User: What surface does this minibinder cover on its target, an RNase H type-1 domain-containing protein from Jeotgalibaca?

Target: MIRLFIDGGSNPKKQCSSIGILLINNGRQTQIGQKLANYVDNHQAEYLALIKSLELLIENELTEQLILCHSDSKMLVDAVNKHYTSNDKYKYLLEKLLSLLQHFSNFHLKWISEKENRGAHELAKQALYSK

Starting binder: MQRLLRLIEQLIEAVRQGEDPDDIHFIVAEAASRDARAFERALDELERTVSRDTAPQLEFIRSAFRRYVEEERRRRRR

Co-folded model of the target and the binder:
Amino acid sequence: MIRLFIDGGSNPKKQCSSIGILLINNGRQTQIGQKLANYVDNHQAEYLALIKSLELLIENELTEQLILCHSDSKMLVDAVNKHYTSNDKYKYLLEKLLSLLQHFSNFHLKWISEKENRGAHELAKQALYSK
Amino acid sequence: MQRLLRLIEQLIEAVRQGEDPDDIHFIVAEAASRDARAFERALDELERTVSRDTAPQLEFIRSAFRRYVEEERRRRRR
Repeated sequence: MIRLFIDGGSNPKKQCSSIGILLINNGRQTQIGQKLANYVDNHQAEYLALIKSLELLIENELTEQLILCHSDSKMLVDAVNKHYTSNDKYKYLLEKLLSLLQHFSNFHLKWISEKENRGAHELAKQALYSK
Repeated sequence: MQRLLRLIEQLIEAVRQGEDPDDIHFIVAEAASRDARAFERALDELERTVSRDTAPQLEFIRSAFRRYVEEERRRRRR
């Protein structure tokens, strides 16, 4: 089973955004902290973290694996599970995400608390303030 | 059906590897919510041929499925 943890980072005052990704595959960890080129809000950053994670899994030919993804964003989890968001700001990101998900056999998205998501949070936080 | 048989086989391996039981329960509930009858048929099929070494893991998954069914029955009574 692949365990995936994602988080987005956003600082409106400094106009910077980031993503954090922790992927665990049979005890091997892949850690990604990435500052985004443009400012996005926290919810957009969380969408982008999942999009990047799915692209990574496709590139590594892991789409047939059992994947349990963890997110502390109720908005993201609800939108993905319902295949719908009423907010136009996120509709394009959801469409991209759902298109990528078509490649996956057994993908599951679980909401967790921020306390349970410390790894991805630290990766996003460190990247947010990188130069 | 082939997807559910593969999922249950992957869940068996997850149980064997000592994955968090709450994560196993979550995945079973999500898959069963999509089609509980199909999930049960897949369990029935695998149980016919399960080895002695794999039977405990498959029983755990059956137990998780029964928990989902009972929770759904209580939800419908509200």

Reply: It covers a strand surface carrying target Leu68, His108, Leu109 and Lys110, and the neighbouring loop residues Met1, Glu64, Leu66 and Asn106. The binder's first helix meets the loops, and its second lies across the strands. All structures here, and all verdicts on binding, are computed rather than measured.

User: What comes of changing binder Leu7 to Arg, Gln10 to Arg and Arg34 to Tyr?

Reply: A predicted loss against the starting design, which remains the incumbent, or best so far. In the first helix, Arg7 gains a hydrogen bond to target Asn106, but position 10 loses its own. Binder positions 10 and 11 also leave target Leu66, which may outweigh the new bond.

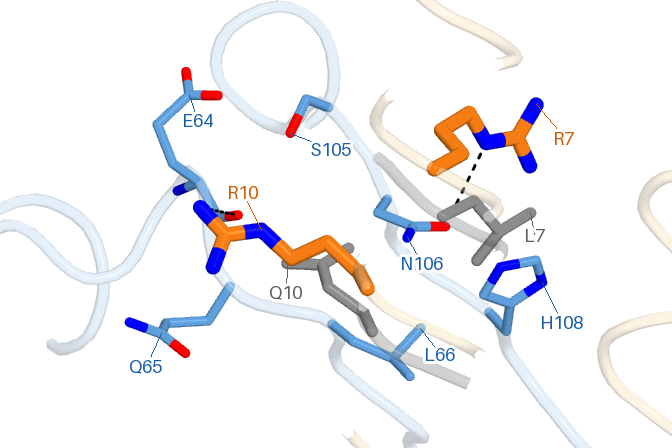
Gln10 to Arg and Leu7 to Arg near target Glu64, Leu66 and Asn106, with old side chains gray, new ones orange and target residues blue. The close-ups each come from a single predicted structure, whose polar contacts are dashed; some don't hold up in repeat predictions, and the text doesn't count them.

User: And Arg3 to Thr, Gln10 to Thr and Ile27 to Thr?

Reply: This trial scores far below the incumbent. Thr10 seems too short for glutamine's hydrogen bonds to target Asn106 and the Glu64 backbone. In the second helix, the smaller, more polar Thr27 keeps target Leu66 but loses Leu68 and His108.

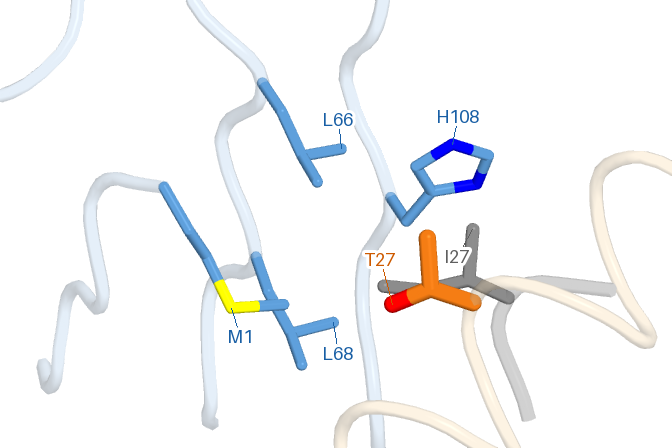
Ile27 to Thr beside target Leu66, Leu68 and His108.

User: What about Arg3 to Tyr with Glu30 to Val?

Reply: That is a poorer predicted binder. Tyr3 hydrogen-bonds to target Asn106, which arginine only grazes. Valine, however, cannot reproduce the second helix's hydrogen bond from Glu30 to target His108, a plausible cost.

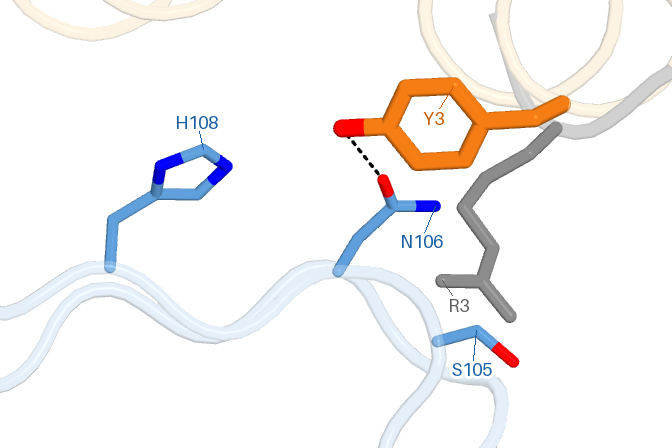
Arg3 to Tyr near target Ser105 and Asn106.

User: Leu7 to Phe, Glu19 to Gln and Asp22 to Gln?

Reply: The design scores about level, so the incumbent stays. Phe7 extends its contacts from target Asn106 to Leu66 and His108, without evident benefit. Binder loop position 19 still rests against target Met1, and position 22 has no lasting contact either way.

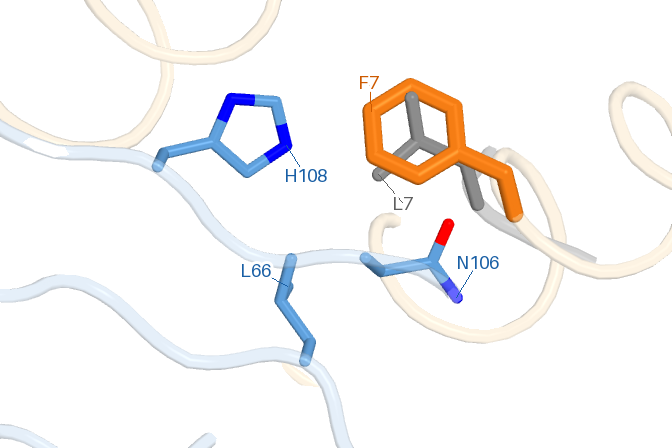
Leu7 to Phe with target Leu66, Asn106 and His108.

User: How do Leu7 to Trp, Glu19 to Asp, Asp23 to Glu and Phe26 to Ile fare?

Reply: They bring a large predicted loss, and the binder cannot be placed reliably. In the incumbent, Asp23 forms a salt bridge with target Lys110, while Phe26 covers target Leu68, Leu109 and Lys110. Disturbing that patch may matter, but no substitution is isolated.

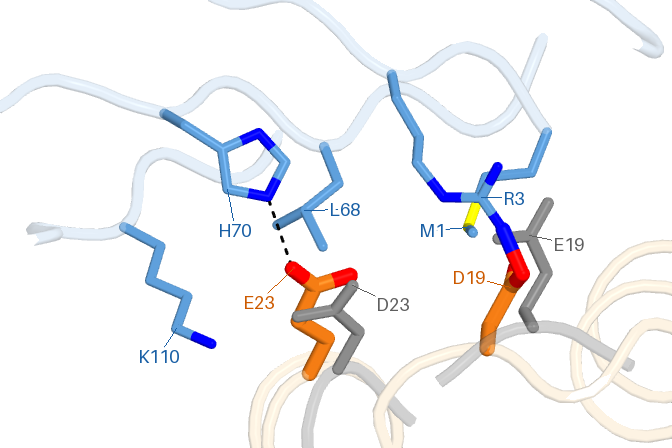
Asp23 to Glu and Glu19 to Asp near target Met1, Leu68 and Lys110.

User: What of Asp23 to Asn, Ile27 to Arg and Glu30 to Leu?

Reply: This is a far poorer predicted binder, with no dependable pose. Likely costs are removing the charge that pairs with target Lys110, putting a charge against target Leu66 and Leu68, and leaving target His108 without its polar partner.

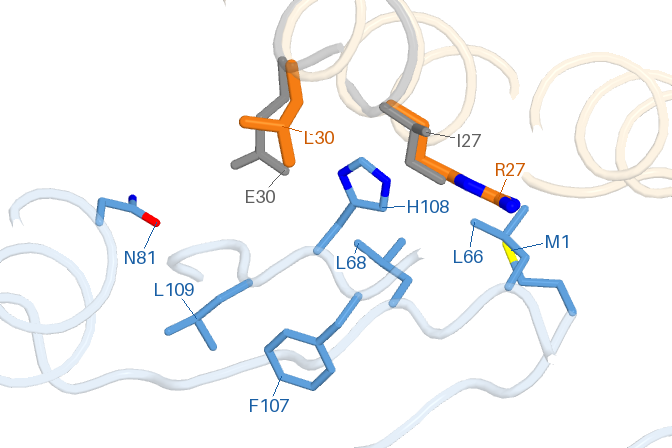
Glu30 to Leu and Ile27 to Arg, laid onto the earlier design's pose, near target Leu66, Leu68 and His108.

User: Arg3 to Tyr with Phe26 to Lys?

Reply: It scores far below the incumbent. Tyr3 again bonds to target Asn106, but Lys26 holds none of the ring's contacts, perhaps repelled by target Lys110. The binder shifts, its Gln10 trades its usual hydrogen bonds for the target's Leu66 backbone, and its Asp23 leaves target Leu68.

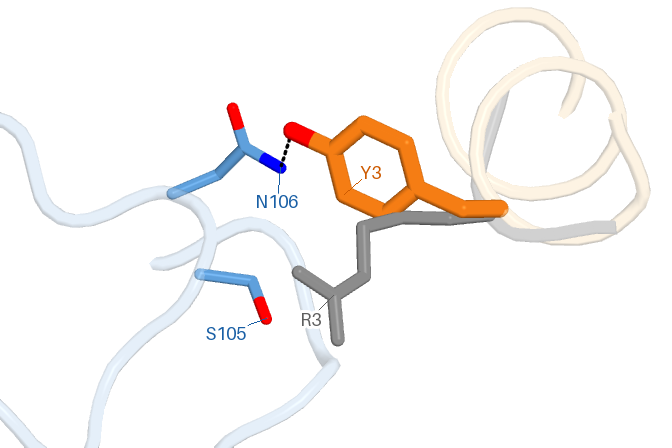
Arg3 to Tyr near target Ser105 and Asn106, with the old binder laid onto the new pose.

User: What about Gln2 to Arg, Arg6 to Leu and Glu30 to Gln?

Reply: A predicted gain, and all three pass into the new incumbent. Gln30 preserves the packing and hydrogen bond with target His108 while shedding a negative charge. Leu6 newly brushes target Glu64, Ser105 and Asn106, and position 2 stays off the interface. These small differences do not reveal which substitution helps.

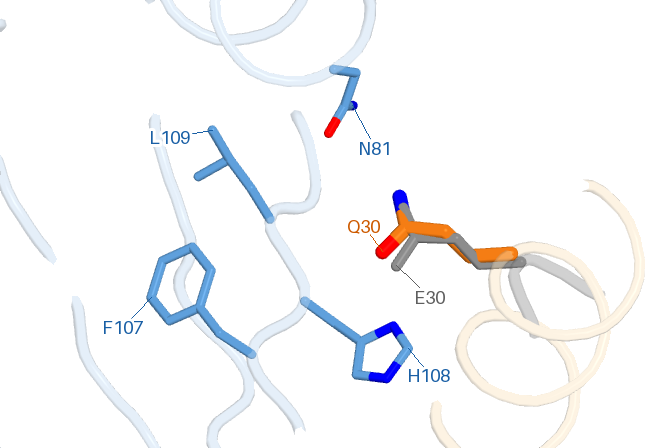
Glu30 to Gln beside target His108 and Leu109.

User: And Arg3 to Ala, Leu7 to Ile and Gln30 to Lys?

Reply: The predicted loss is large. Ala3 gives up the incumbent's hydrogen bond to the target's Ser105 backbone, and Ile7 loses the contact Leu7 now has with target Leu66. Lys30 merely skims target Asn81 and His108, so both helices appear to loosen.

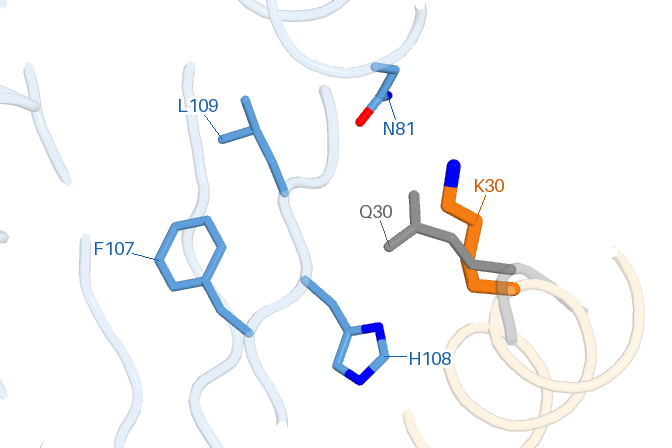
Gln30 to Lys near target Asn81 and His108.

User: Glu19 to His with Ala31 to Ser?

Reply: This is a better predicted binder and becomes the incumbent. His19 stays against target Met1, and Ser31, like alanine, hardly reaches target His108. Binder positions 19 and 23 both lose salt bridges that the previous incumbent makes with target Arg3, so the contacts leave the gain unexplained.

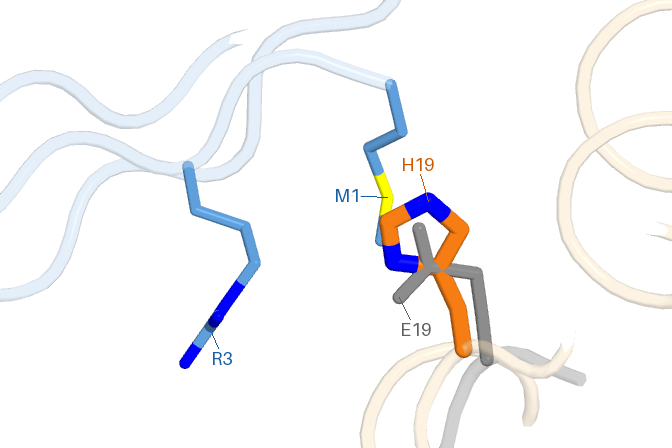
Glu19 to His beside target Met1 and Arg3.

User: How about Leu7 to Gln, Gln10 to Thr, Phe26 to Asn and Arg34 to Phe?

Reply: The trial scores far below the incumbent and yields no trustworthy pose. Shortening Gln10 and removing the Phe26 ring plausibly undermine the hold on the target's loops and strands together.

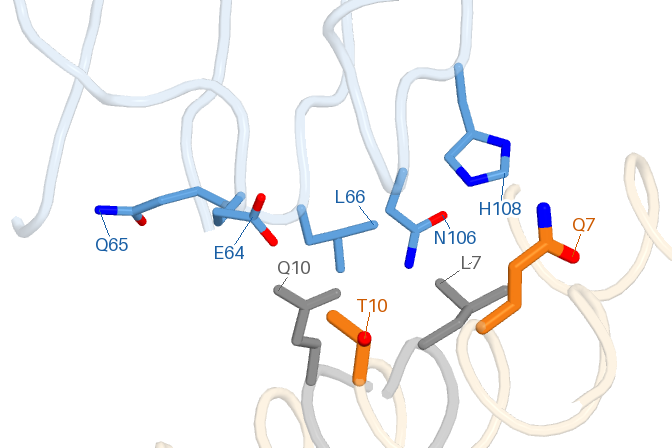
Gln10 to Thr and Leu7 to Gln near target Glu64, Leu66 and Asn106.

User: Arg3 to Gln, Leu7 to Met, Phe26 to Tyr and Arg34 to Val?

Reply: Predicted binding is essentially unchanged, and the incumbent stays. Tyr26 keeps the ring's packing and adds a hydrogen bond to the target's Leu109 backbone. That may offset losses elsewhere: positions 3 and 30 stop bonding to target Ser105 and His108, and positions 7 and 11 leave target Leu66.

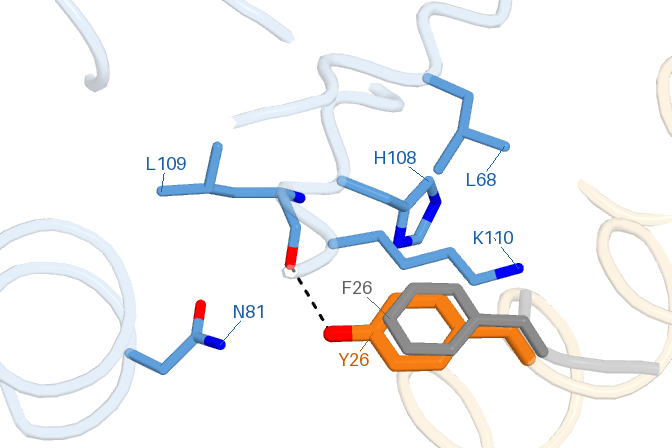
Phe26 to Tyr against target Leu68, Leu109 and Lys110.

User: What follows from Gln10 to Val, Gln30 to Ala and Arg34 to Tyr?

Reply: A large predicted loss. Val10 still touches target Leu66, but its side chain cannot hydrogen-bond. Ala30 forfeits bonds to target His108 and the Leu109 backbone, and Tyr34 finds no stable partner. Neighbouring packing on target Leu66 and Leu68 also thins, suggesting that the glutamines help seat the helices.

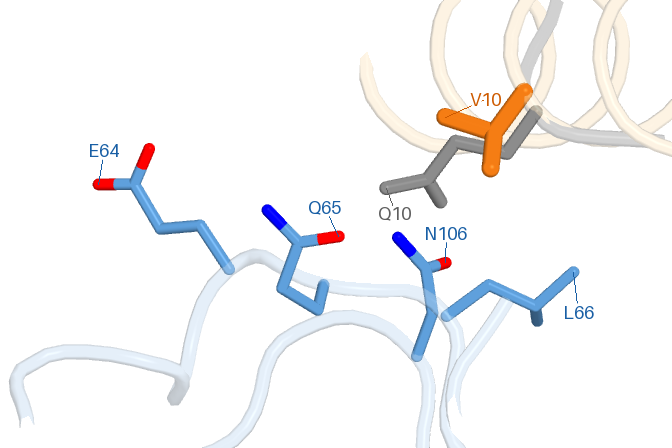
Gln10 to Val near target Glu64, Leu66 and Asn106.

User: Ala14 to Trp with Phe26 to Gln?

Reply: That makes a far poorer predicted binder, whose placement is uncertain. Gln26 removes the aromatic face from the target's strands, while bulky Trp14 might crowd target Met1, which alanine just brushes. Either could be responsible.

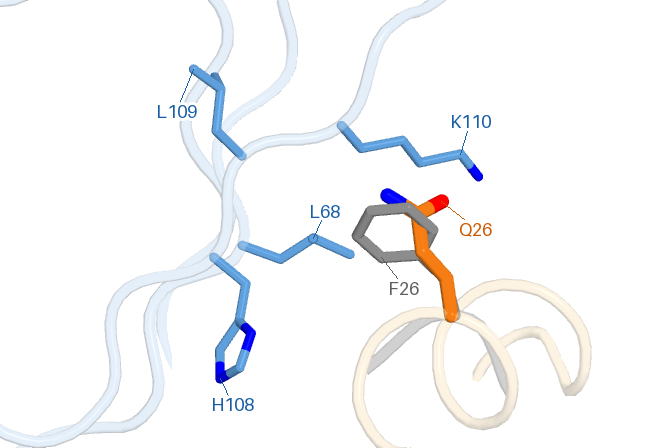
Phe26 to Gln near target Leu68, Leu109 and Lys110.

User: And Leu7 to Gly, Leu11 to Ile, Phe26 to Trp and Gln30 to Lys?

Reply: Together they score below the incumbent. Trp26 retains target Leu68 and Lys110 but swaps Leu109 for His108. Gly7 and Ile11 give up packing on target Leu66, and Lys30 loses glutamine's hydrogen bonds. New contacts from binder Ala14 and Gln17 to target Met1 apparently do not compensate.

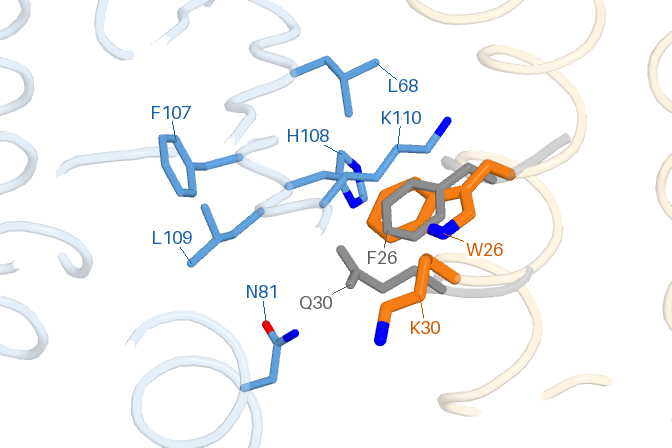
Phe26 to Trp and Gln30 to Lys near target Leu68, His108 and Lys110.

User: What about Met1 to Asp, Leu7 to Asn, Arg16 to Lys and Leu46 to Thr?

Reply: This design scores above the incumbent and replaces it. Asn7 stays against target Asn106 and hydrogen-bonds to the Ser105 backbone, although binder positions 7 and 11 leave target Leu66. A small amide may suit this polar loop. The other three positions make no lasting target contact, but could still contribute.

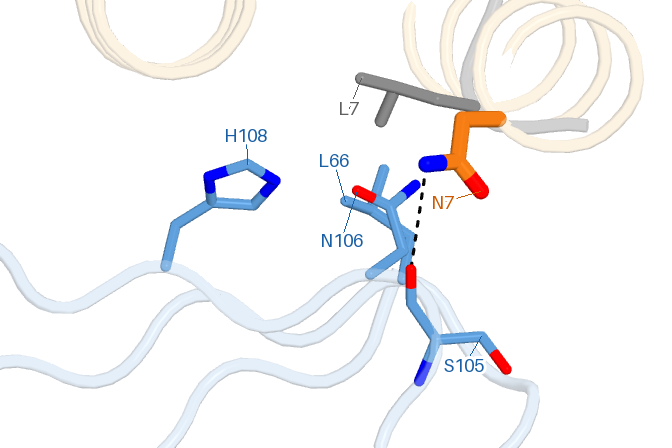
Leu7 to Asn beside target Leu66, Ser105 and Asn106.

User: Gln10 to Ala with Gln30 to Arg?

Reply: The result is a predicted loss. Ala10 keeps target Leu66 but drops the bonds to Glu64 and Asn106, and Arg30 leaves target His108 to bond with Asn81. Binder Asn7 switches its bond from target Ser105 to Asn106. These replacements seem insufficient.

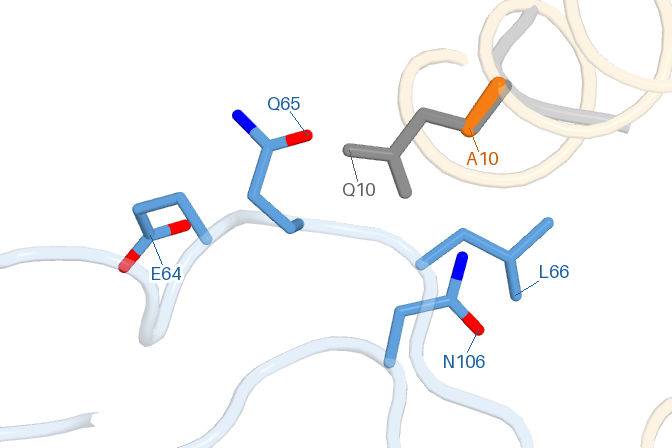
Gln10 to Ala near target Glu64, Leu66 and Asn106.

User: Which design is best overall?

Reply: The incumbent, a far better predicted binder than the start, with a confidently modelled interface: DRRLLLNIEQLIEAVKQGHDPDDIHFIVAQSASRDARAFERALDETERTVSRDTAPQLEFIRSAFRRYVEEERRRRRR

It carries Met1 to Asp, Gln2 to Arg, Arg6 to Leu, Leu7 to Asn, Arg16 to Lys, Glu19 to His, Glu30 to Gln, Ala31 to Ser and Leu46 to Thr.

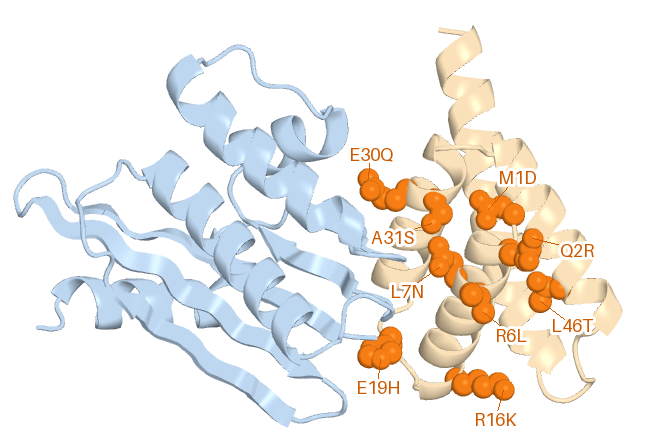
The final complex, with the target pale blue, the binder pale orange and side chains that differ from the start as orange spheres.

User: So what does this target want from a binder?

Reply: The predictions favor a hydrophobic centre with polar edges, though substitutions always come in groups, so individual roles are inferred. On the second helix, they favor Phe or Tyr at 26 over target Leu68, Leu109 and Lys110, and Ile27 against target Leu66, Leu68 and His108. Flanking these, Asp23 pairs with target Lys110 and neutral Gln30 meets target His108.

On the first helix, they favor Gln10, whose amide bridges target Asn106 and the Glu64 backbone. Position 7 is more permissive, with Asn in the best design. In that design, binder Arg3 also pairs with target Glu64, His19 rests on target Met1, and Arg34 bonds to the target's Phe107 backbone.

The changes to avoid are those that consistently accompany predicted losses: replacing Gln10, removing the aromatic ring at 26, making 27 polar or charged, and putting a nonpolar or positive side chain at 30.